Nanobody mutations at a helical face of HPr

A methionine sits on a helical face of the target, an HPr family phosphocarrier protein from Eubacteriales, with other nonpolar side chains and several lysines nearby. The binder is a nanobody, numbered sequentially along its chain, as is the target. Every structure and outcome here is computed, not measured.

Target sequence: MKEYTYQVKNELGMHARPAGMFVKLAKQSQSVIEIQKGDKKVNVSRLLAVMGMGIRQGDTITLTVDGPDEEQVFPEVQKVCDEIL

Starting nanobody: QVQLVETGGGLVQTGGSLRLSCKASGRTSFVFAFGWFRQAPGKERDFVAKISVIGGSTTYADSVKGRFTISRDNASNMVYLLMNNLKPEDTAVYYCAAEDLLYGTDSDEDEYHYWGQGTQVTVSS

Here is the predicted structure of the unmutated complex.
Amino acid sequence: MKEYTYQVKNELGMHARPAGMFVKLAKQSQSVIEIQKGDKKVNVSRLLAVMGMGIRQGDTITLTVDGPDEEQVFPEVQKVCDEIL
Amino acid sequence: QVQLVETGGGLVQTGGSLRLSCKASGRTSFVFAFGWFRQAPGKERDFVAKISVIGGSTTYADSVKGRFTISRDNASNMVYLLMNNLKPEDTAVYYCAAEDLLYGTDSDEDEYHYWGQGTQVTVSS
């Protein structure tokens, strides 16, 4: 299992574009990708649940990647955070 | 932002082989799939083959299974289509395409955001 903690920089927060990118990564991978904010933890394949988390600029979130291809998937998750969020 | 350039097209006899190449350049970091498509004169563009960046899985149209092979070289950003046992019905302009996470939707459907200009493959009787 790989874990990445990130403070959101994008002023739109977790809007449809980054949420959709995480959905696409989850569907292309054999790993479970989850996002956590405080007590809320959601599988990123669930687009509406991710968007319903209320993730805003400045929030601290944690992404986890756990599965057989996590070593290949995790850098892609980090890139979405670093370059889009 | 991503440029795709196809090469390797040409004239070949029935039963022959040809290898197409597609060079991807520009901001390729969010490209997560490549595809080959073809368009015969007067026909719609048809899917040929797809390769995923993560894991390298491949998908083929039924009409080319067992004859065509898609492959990718990460180091050179090259995508290939090896075409064996060519038939006159394979005659078409062949396009390389790429799917990019930056422009992805929440849809399960494949969306190809970048396209090459195409390379002609002509298979004679």

Each variant is made from the best design so far, the incumbent, and compared with it. Mutations are always in the binder.

What happens with methionine in place of Phe30 and arginine in place of Glu109? Phe30, in CDR1, rests against the target's Met21, Lys79, Val80, Glu83 and Ile84, while Glu109, in CDR3, grazes its Lys24. Predicted affinity is lower, and the pose is uncertain. Losing a broad ring or bringing positive charge near a lysine could each be responsible.

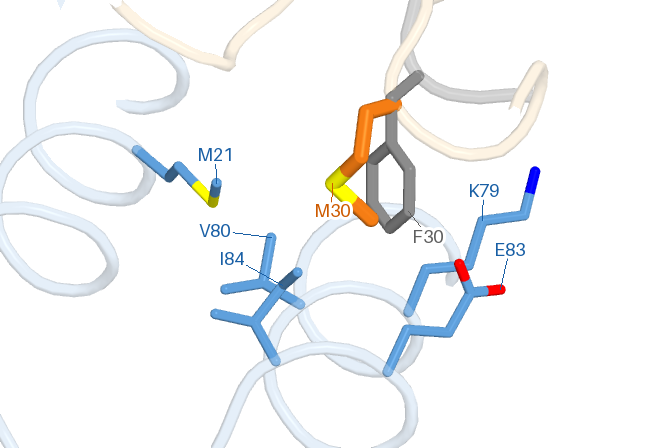
Methionine in place of Phe30 near the target's Met21, Val80 and Ile84, with old side chains gray, new ones orange and target residues blue. Each close-up shows one of several predicted models, with close polar atoms joined by dashes; the description keeps to bonds found in a majority of the models.

How does the binder fare with methionine in place of Phe32 and glutamine in place of Ala33? In CDR1, Phe32 lies against the target's Lys24 and Gln28, and Ala33 has no lasting contact. The calculation favors this variant, which becomes the incumbent. Met32 touches only Gln28 and Gln33 makes no regular contact, so the contacts do not explain the gain.

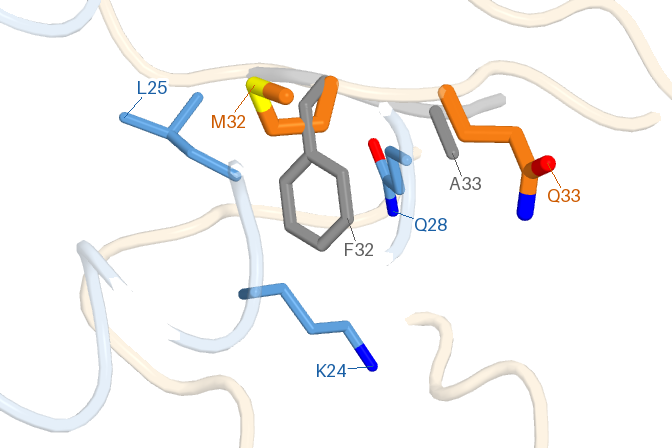
Methionine in place of Phe32 and glutamine in place of Ala33, with the target's Lys24, Leu25 and Gln28.

What of leucine in place of Phe30 and glycine in place of Asp106? Phe30 covers the target's Met21 patch, and Asp106, in CDR3, has a backbone hydrogen bond with its Lys27. The variant is predicted to bind far worse and has no reliable pose. Leucine may cover too little of the patch, and glycine may loosen the loop.

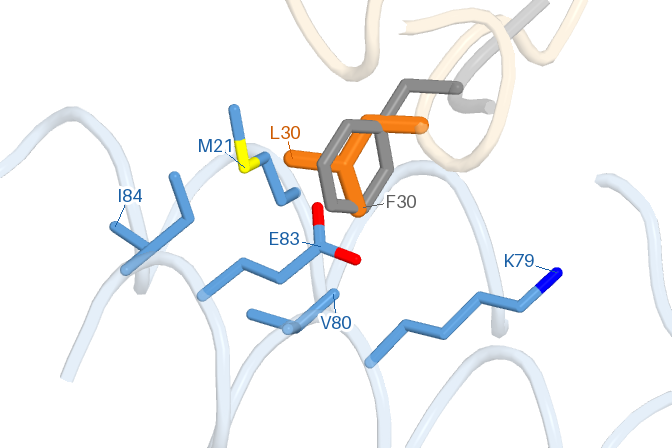
Leucine in place of Phe30, with the target's Met21, Val80 and Ile84.

What does tyrosine in place of Leu102 do? This CDR3 leucine touches the target's Met21 and Ile84. Predicted affinity is higher, and the mutation is kept. Tyr102 retains both contacts and adds packing and a backbone hydrogen bond with the target's Arg17. The binder's Glu99 also gains a hydrogen bond to Gln28, and its Glu109 a backbone hydrogen bond with Lys24. The larger ring probably spans more surface and settles the loop.

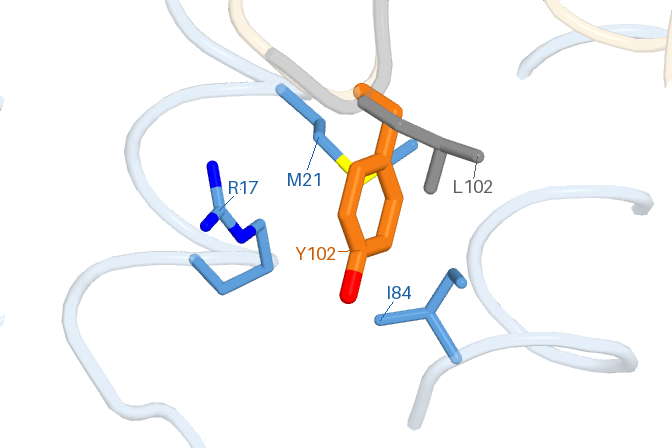
Tyrosine in place of Leu102, with the target's Arg17, Met21 and Ile84.

What follows from tyrosine in place of Ile54 and glycine in place of Asp108? Ile54, in CDR2, meets the target's Gln72 and Glu76, and Asp108, in CDR3, forms a salt bridge with its Lys27. By the model, this variant is much less likely to bind, and its placement is doubtful. Glycine cannot form the salt bridge, and tyrosine may be too bulky.

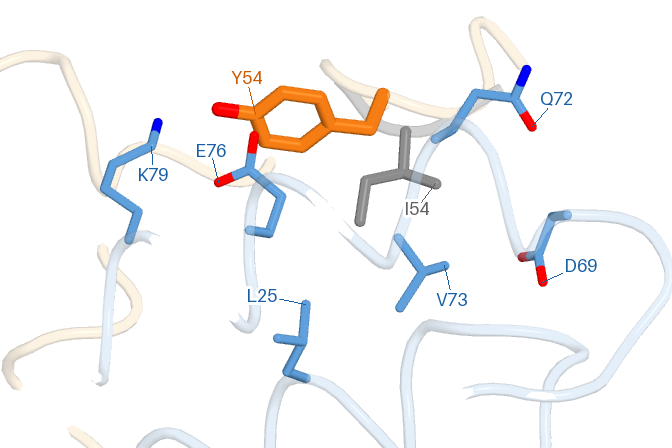
Tyrosine in place of Ile54, laid onto the earlier pose, near the target's Gln72, Val73 and Glu76.

How does tryptophan in place of Tyr103 compare? This CDR3 tyrosine only brushes the target's Arg17. The calculation disfavors it. Trp103 lies more fully against Arg17, so the contacts do not explain the loss; added contact need not mean a better design.

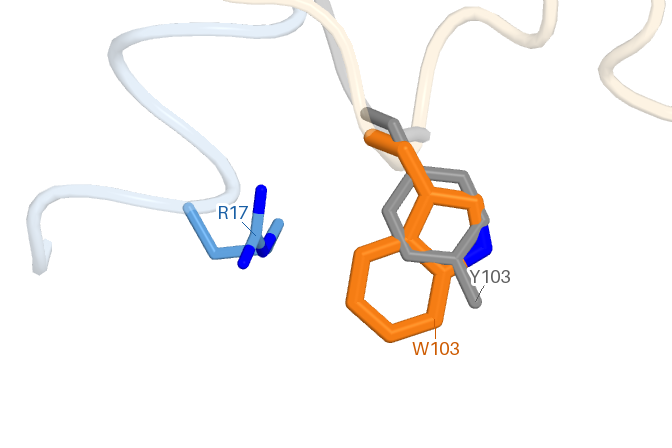
Tryptophan in place of Tyr103, with the target's Arg17.

What about leucine in place of Ile54 and arginine in place of Asp106? Ile54 touches the target's Gln72 and Glu76, and Asp106 bonds through the backbone with its Lys27. The pair is predicted to bind worse. Leu54 meets the target's Gln28, Gln72 and Val73, while Arg106 rests on its Leu47 without the Lys27 bond. The hydrogen bonds that arrived at the binder's Glu99 and Glu109 also vanish. Positive charge may sit poorly beside the target's lysines, though leucine could contribute.

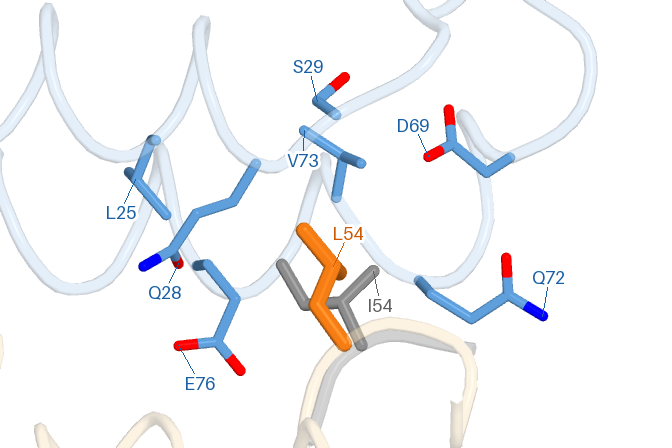
Leucine in place of Ile54, with the target's Gln28, Gln72, Val73 and Glu76.

What results from glutamine in place of Leu101 and threonine in place of Tyr102? In CDR3, Leu101 nestles against the target's Met21, Lys24 and Leu25, and Tyr102 against its Arg17, Met21 and Ile84. Predicted affinity is far lower, with no trustworthy pose. Together, a polar amide and a short side chain probably leave this nonpolar surface poorly covered.

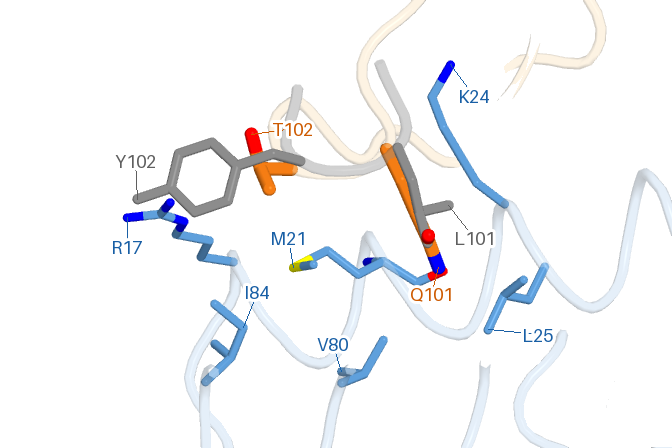
Glutamine in place of Leu101 and threonine in place of Tyr102, with the target's Arg17, Met21, Leu25 and Ile84.

How do proline in place of Gly104 and glycine in place of Asp106 fare? Gly104, in CDR3, skims the target's Gly20 and Lys24, and Asp106 has its backbone bond with Lys27. The model finds this variant less likely to bind. Pro104 grazes Lys24 and Gly106 has no lasting contact. The binder's Glu99, Asp100 and Tyr103 gain contacts with Lys24, but its Asp108 loses the salt bridge, and its Tyr102 and Glu109 lose their backbone bonds. Changing backbone freedom at both positions seems to rearrange the loop.

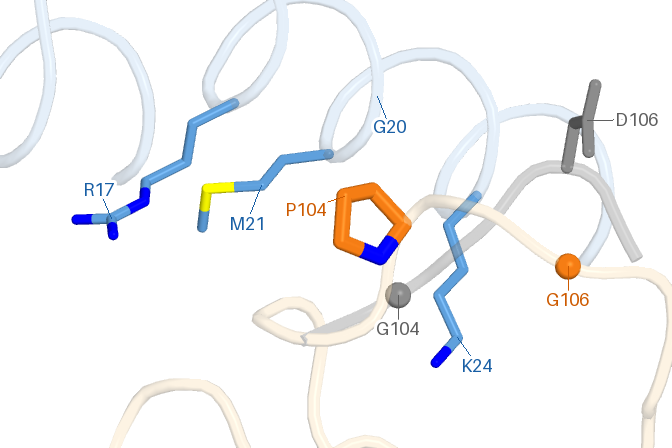
Proline in place of Gly104 and glycine in place of Asp106, with the old binder laid onto the new pose, near the target's Gly20 and Lys24.

What comes of histidine in place of Ser29 and methionine in place of Ile54? Ser29, in CDR1, has a backbone hydrogen bond with the target's Lys79, and Ile54 meets its Gln72 and Glu76. The calculation strongly disfavors the pair. His29 keeps the bond, Met54 shifts to the target's Leu25, Gln28, Val73 and Glu76, and the binder's Glu109 loses its bond with Lys24. The longer side chain at 54 may unsettle the fit, but its effect is not isolated.

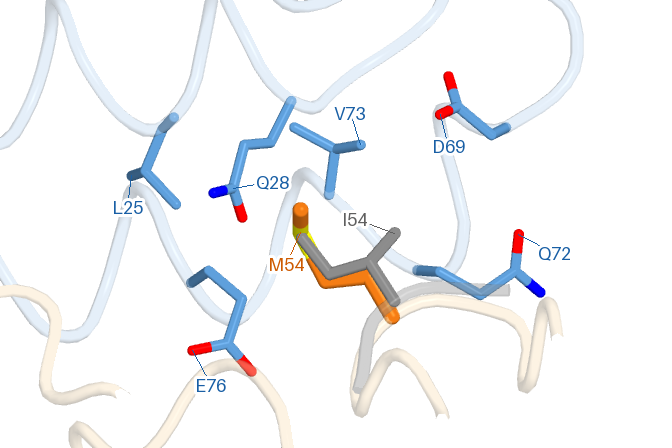
Methionine in place of Ile54, with the target's Leu25, Gln28, Val73 and Glu76.

What is the effect of valine in place of Thr105? This CDR3 threonine lightly touches the target's Lys24. Predicted affinity is lower. Val105 sits against the target's Gly20, while the binder's Asp106 and Glu109 lose their backbone bonds with Lys27 and Lys24. The two side chains are similar in shape, so threonine's hydroxyl may help organize the loop.

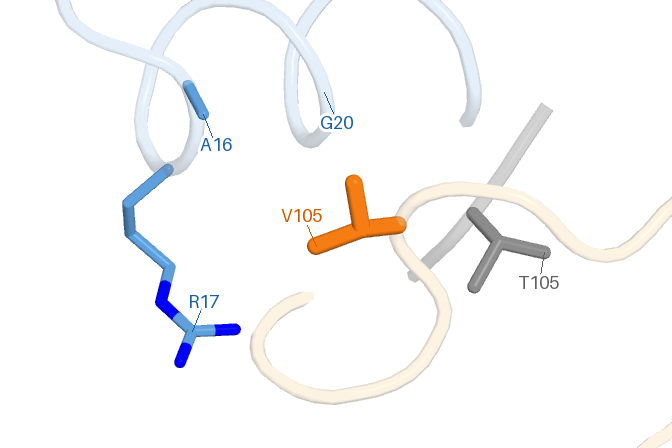
Valine in place of Thr105, with the target's Ala16, Arg17 and Gly20.

What happens with phenylalanine in place of Met32 and threonine in place of Gly55? Met32 now just grazes the target's Leu25, Gln28 and Glu76, and Gly55, in CDR2, has no regular contact. This variant is predicted to bind better and becomes the incumbent. The restored Phe32 lies against Lys24 and Gln28, and Thr55 brushes the target's Asp69, although the binder's Glu99 loses its bond to Gln28. Since phenylalanine was removed in an earlier gain, its value may depend on context, or the accompanying mutations may account for both results.

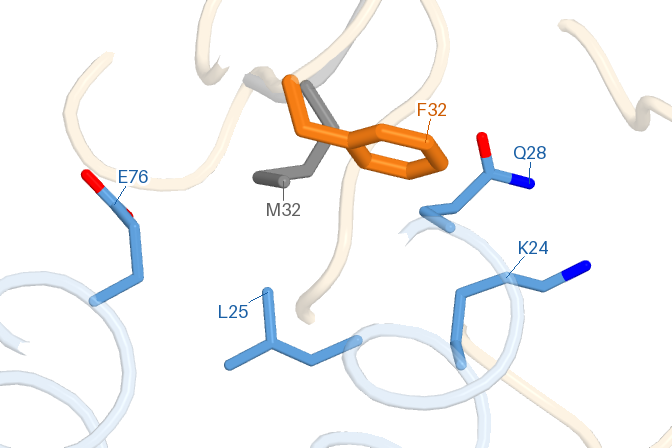
Phenylalanine in place of Met32, with the target's Lys24, Leu25, Gln28 and Glu76.

What of asparagine in place of Ser52 and phenylalanine in place of Tyr103? Ser52, in CDR2, has no lasting contact, and Tyr103 brushes the target's Arg17. By the model, the variant is more likely to bind, and both mutations are carried forward. Asn52 hydrogen-bonds to the target's Gln28, while Phe103 still only brushes Arg17. The longer amide's new bond is a plausible cause, though neither mutation is tested alone.

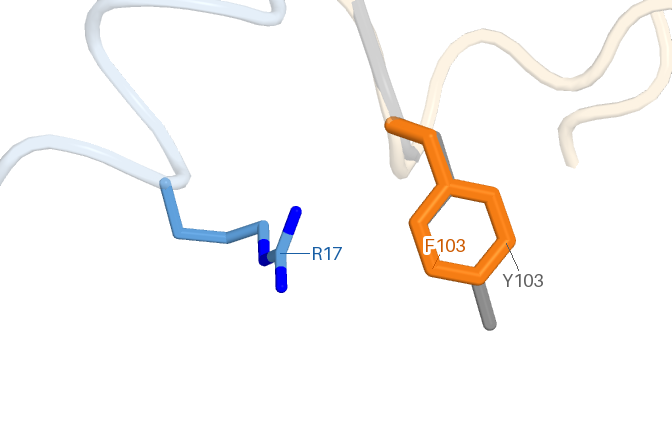
Phenylalanine in place of Tyr103, with the target's Arg17.

How do arginine in place of Ser29 and asparagine in place of Gly104 compare? Ser29 bonds through the backbone with the target's Lys79, and Gly104 skims its Gly20, Met21 and Lys24. Predicted affinity is much lower. Arg29 keeps its bond and adds a salt bridge with the target's Glu83, and Asn104 presses on Lys24. The binder's Asp106 trades its backbone bond and Leu47 contact for a salt bridge with Lys27, and its Glu109 loses the Lys24 bond. A side chain at 104 may distort the loop enough to outweigh the new charge pairs.

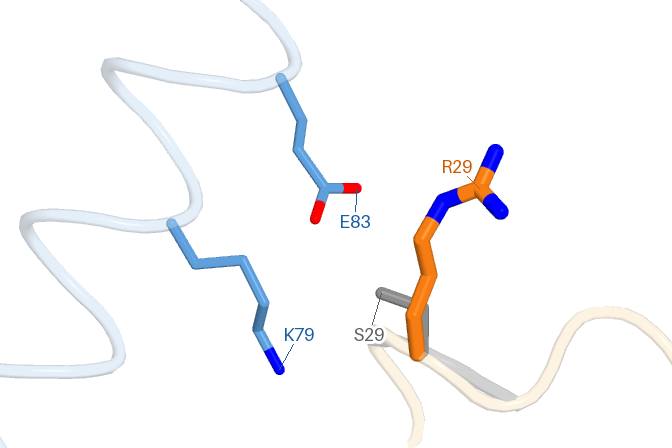
Arginine in place of Ser29, with the target's Lys79 and Glu83.

What does leucine in place of Glu99 do? This CDR3 glutamate forms a salt bridge with the target's Lys24. The variant is strongly disfavored by the calculation. Leu99 makes no regular contact, the binder's Asp106 leaves the target's Leu47, and its Glu109 loses the Lys24 bond. The charge pair probably anchors the whole loop.

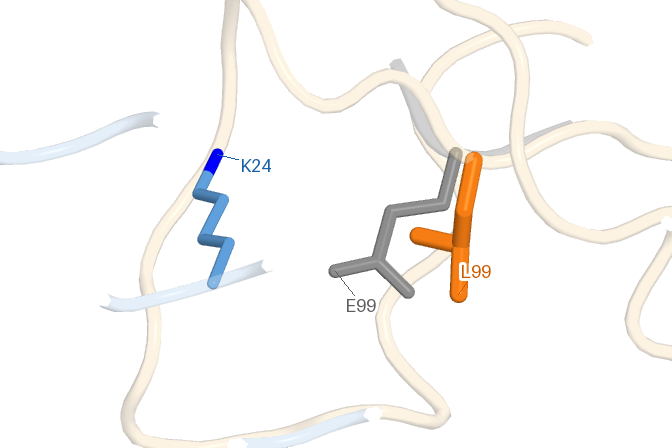
Leucine in place of Glu99, with the target's Lys24.

What follows from valine in place of Ile54 and phenylalanine in place of Leu101? Ile54 touches the target's Gln72, Val73 and Glu76, and Leu101 its Met21, Lys24 and Leu25. The pair is predicted to bind far worse, and the pose is unreliable. Valine may reach too little surface, or phenylalanine may crowd the space that leucine fills.

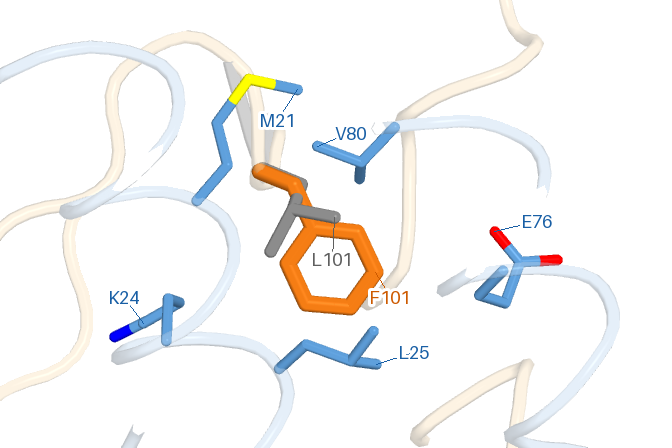
Phenylalanine in place of Leu101, with the target's Met21, Lys24 and Leu25.

The best design overall differs from the start by Gln33, Asn52, Thr55, Tyr102 and Phe103. It is predicted to bind far better than the starting nanobody, with a confidently modelled interface.

Its sequence: QVQLVETGGGLVQTGGSLRLSCKASGRTSFVFQFGWFRQAPGKERDFVAKINVITGSTTYADSVKGRFTISRDNASNMVYLLMNNLKPEDTAVYYCAAEDLYFGTDSDEDEYHYWGQGTQVTVSS

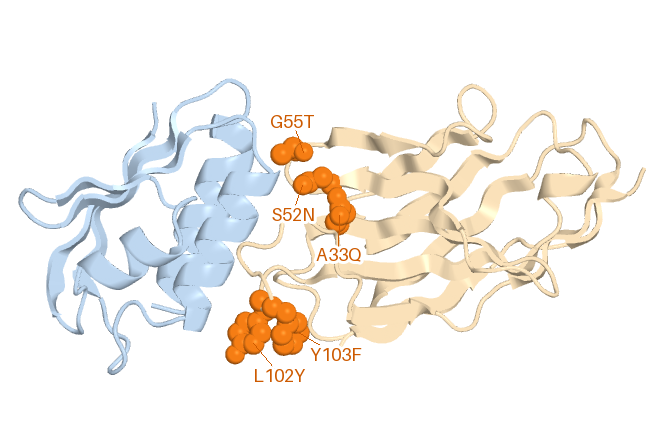
The final complex, with the target pale blue, the binder pale orange and side chains that differ from the start as orange spheres.

The predictions favor nonpolar cover around the target's Met21, supplied by the binder's Phe30, Leu101 and Tyr102. They favor acidic side chains facing the target's lysines, with Glu99 at Lys24 and Asp108 at Lys27. Alongside these, the binder's Phe32 and Asn52 meet the target's Gln28, and its Ile54 fits against Gln72, Val73 and Glu76. The evidence is clearest for Tyr102, Glu99 and Thr105, each tested by a single mutation; most other preferences rest on paired changes.

The calculations argue against removing acids or adding positive charge near the lysines, reshaping the side chains at binder positions 30, 54 and 101, and enlarging 103 to tryptophan. They also disfavor disturbing the binder's Gly104, Thr105 and Asp106, a stretch that appears to position CDR3 for its backbone hydrogen bonds.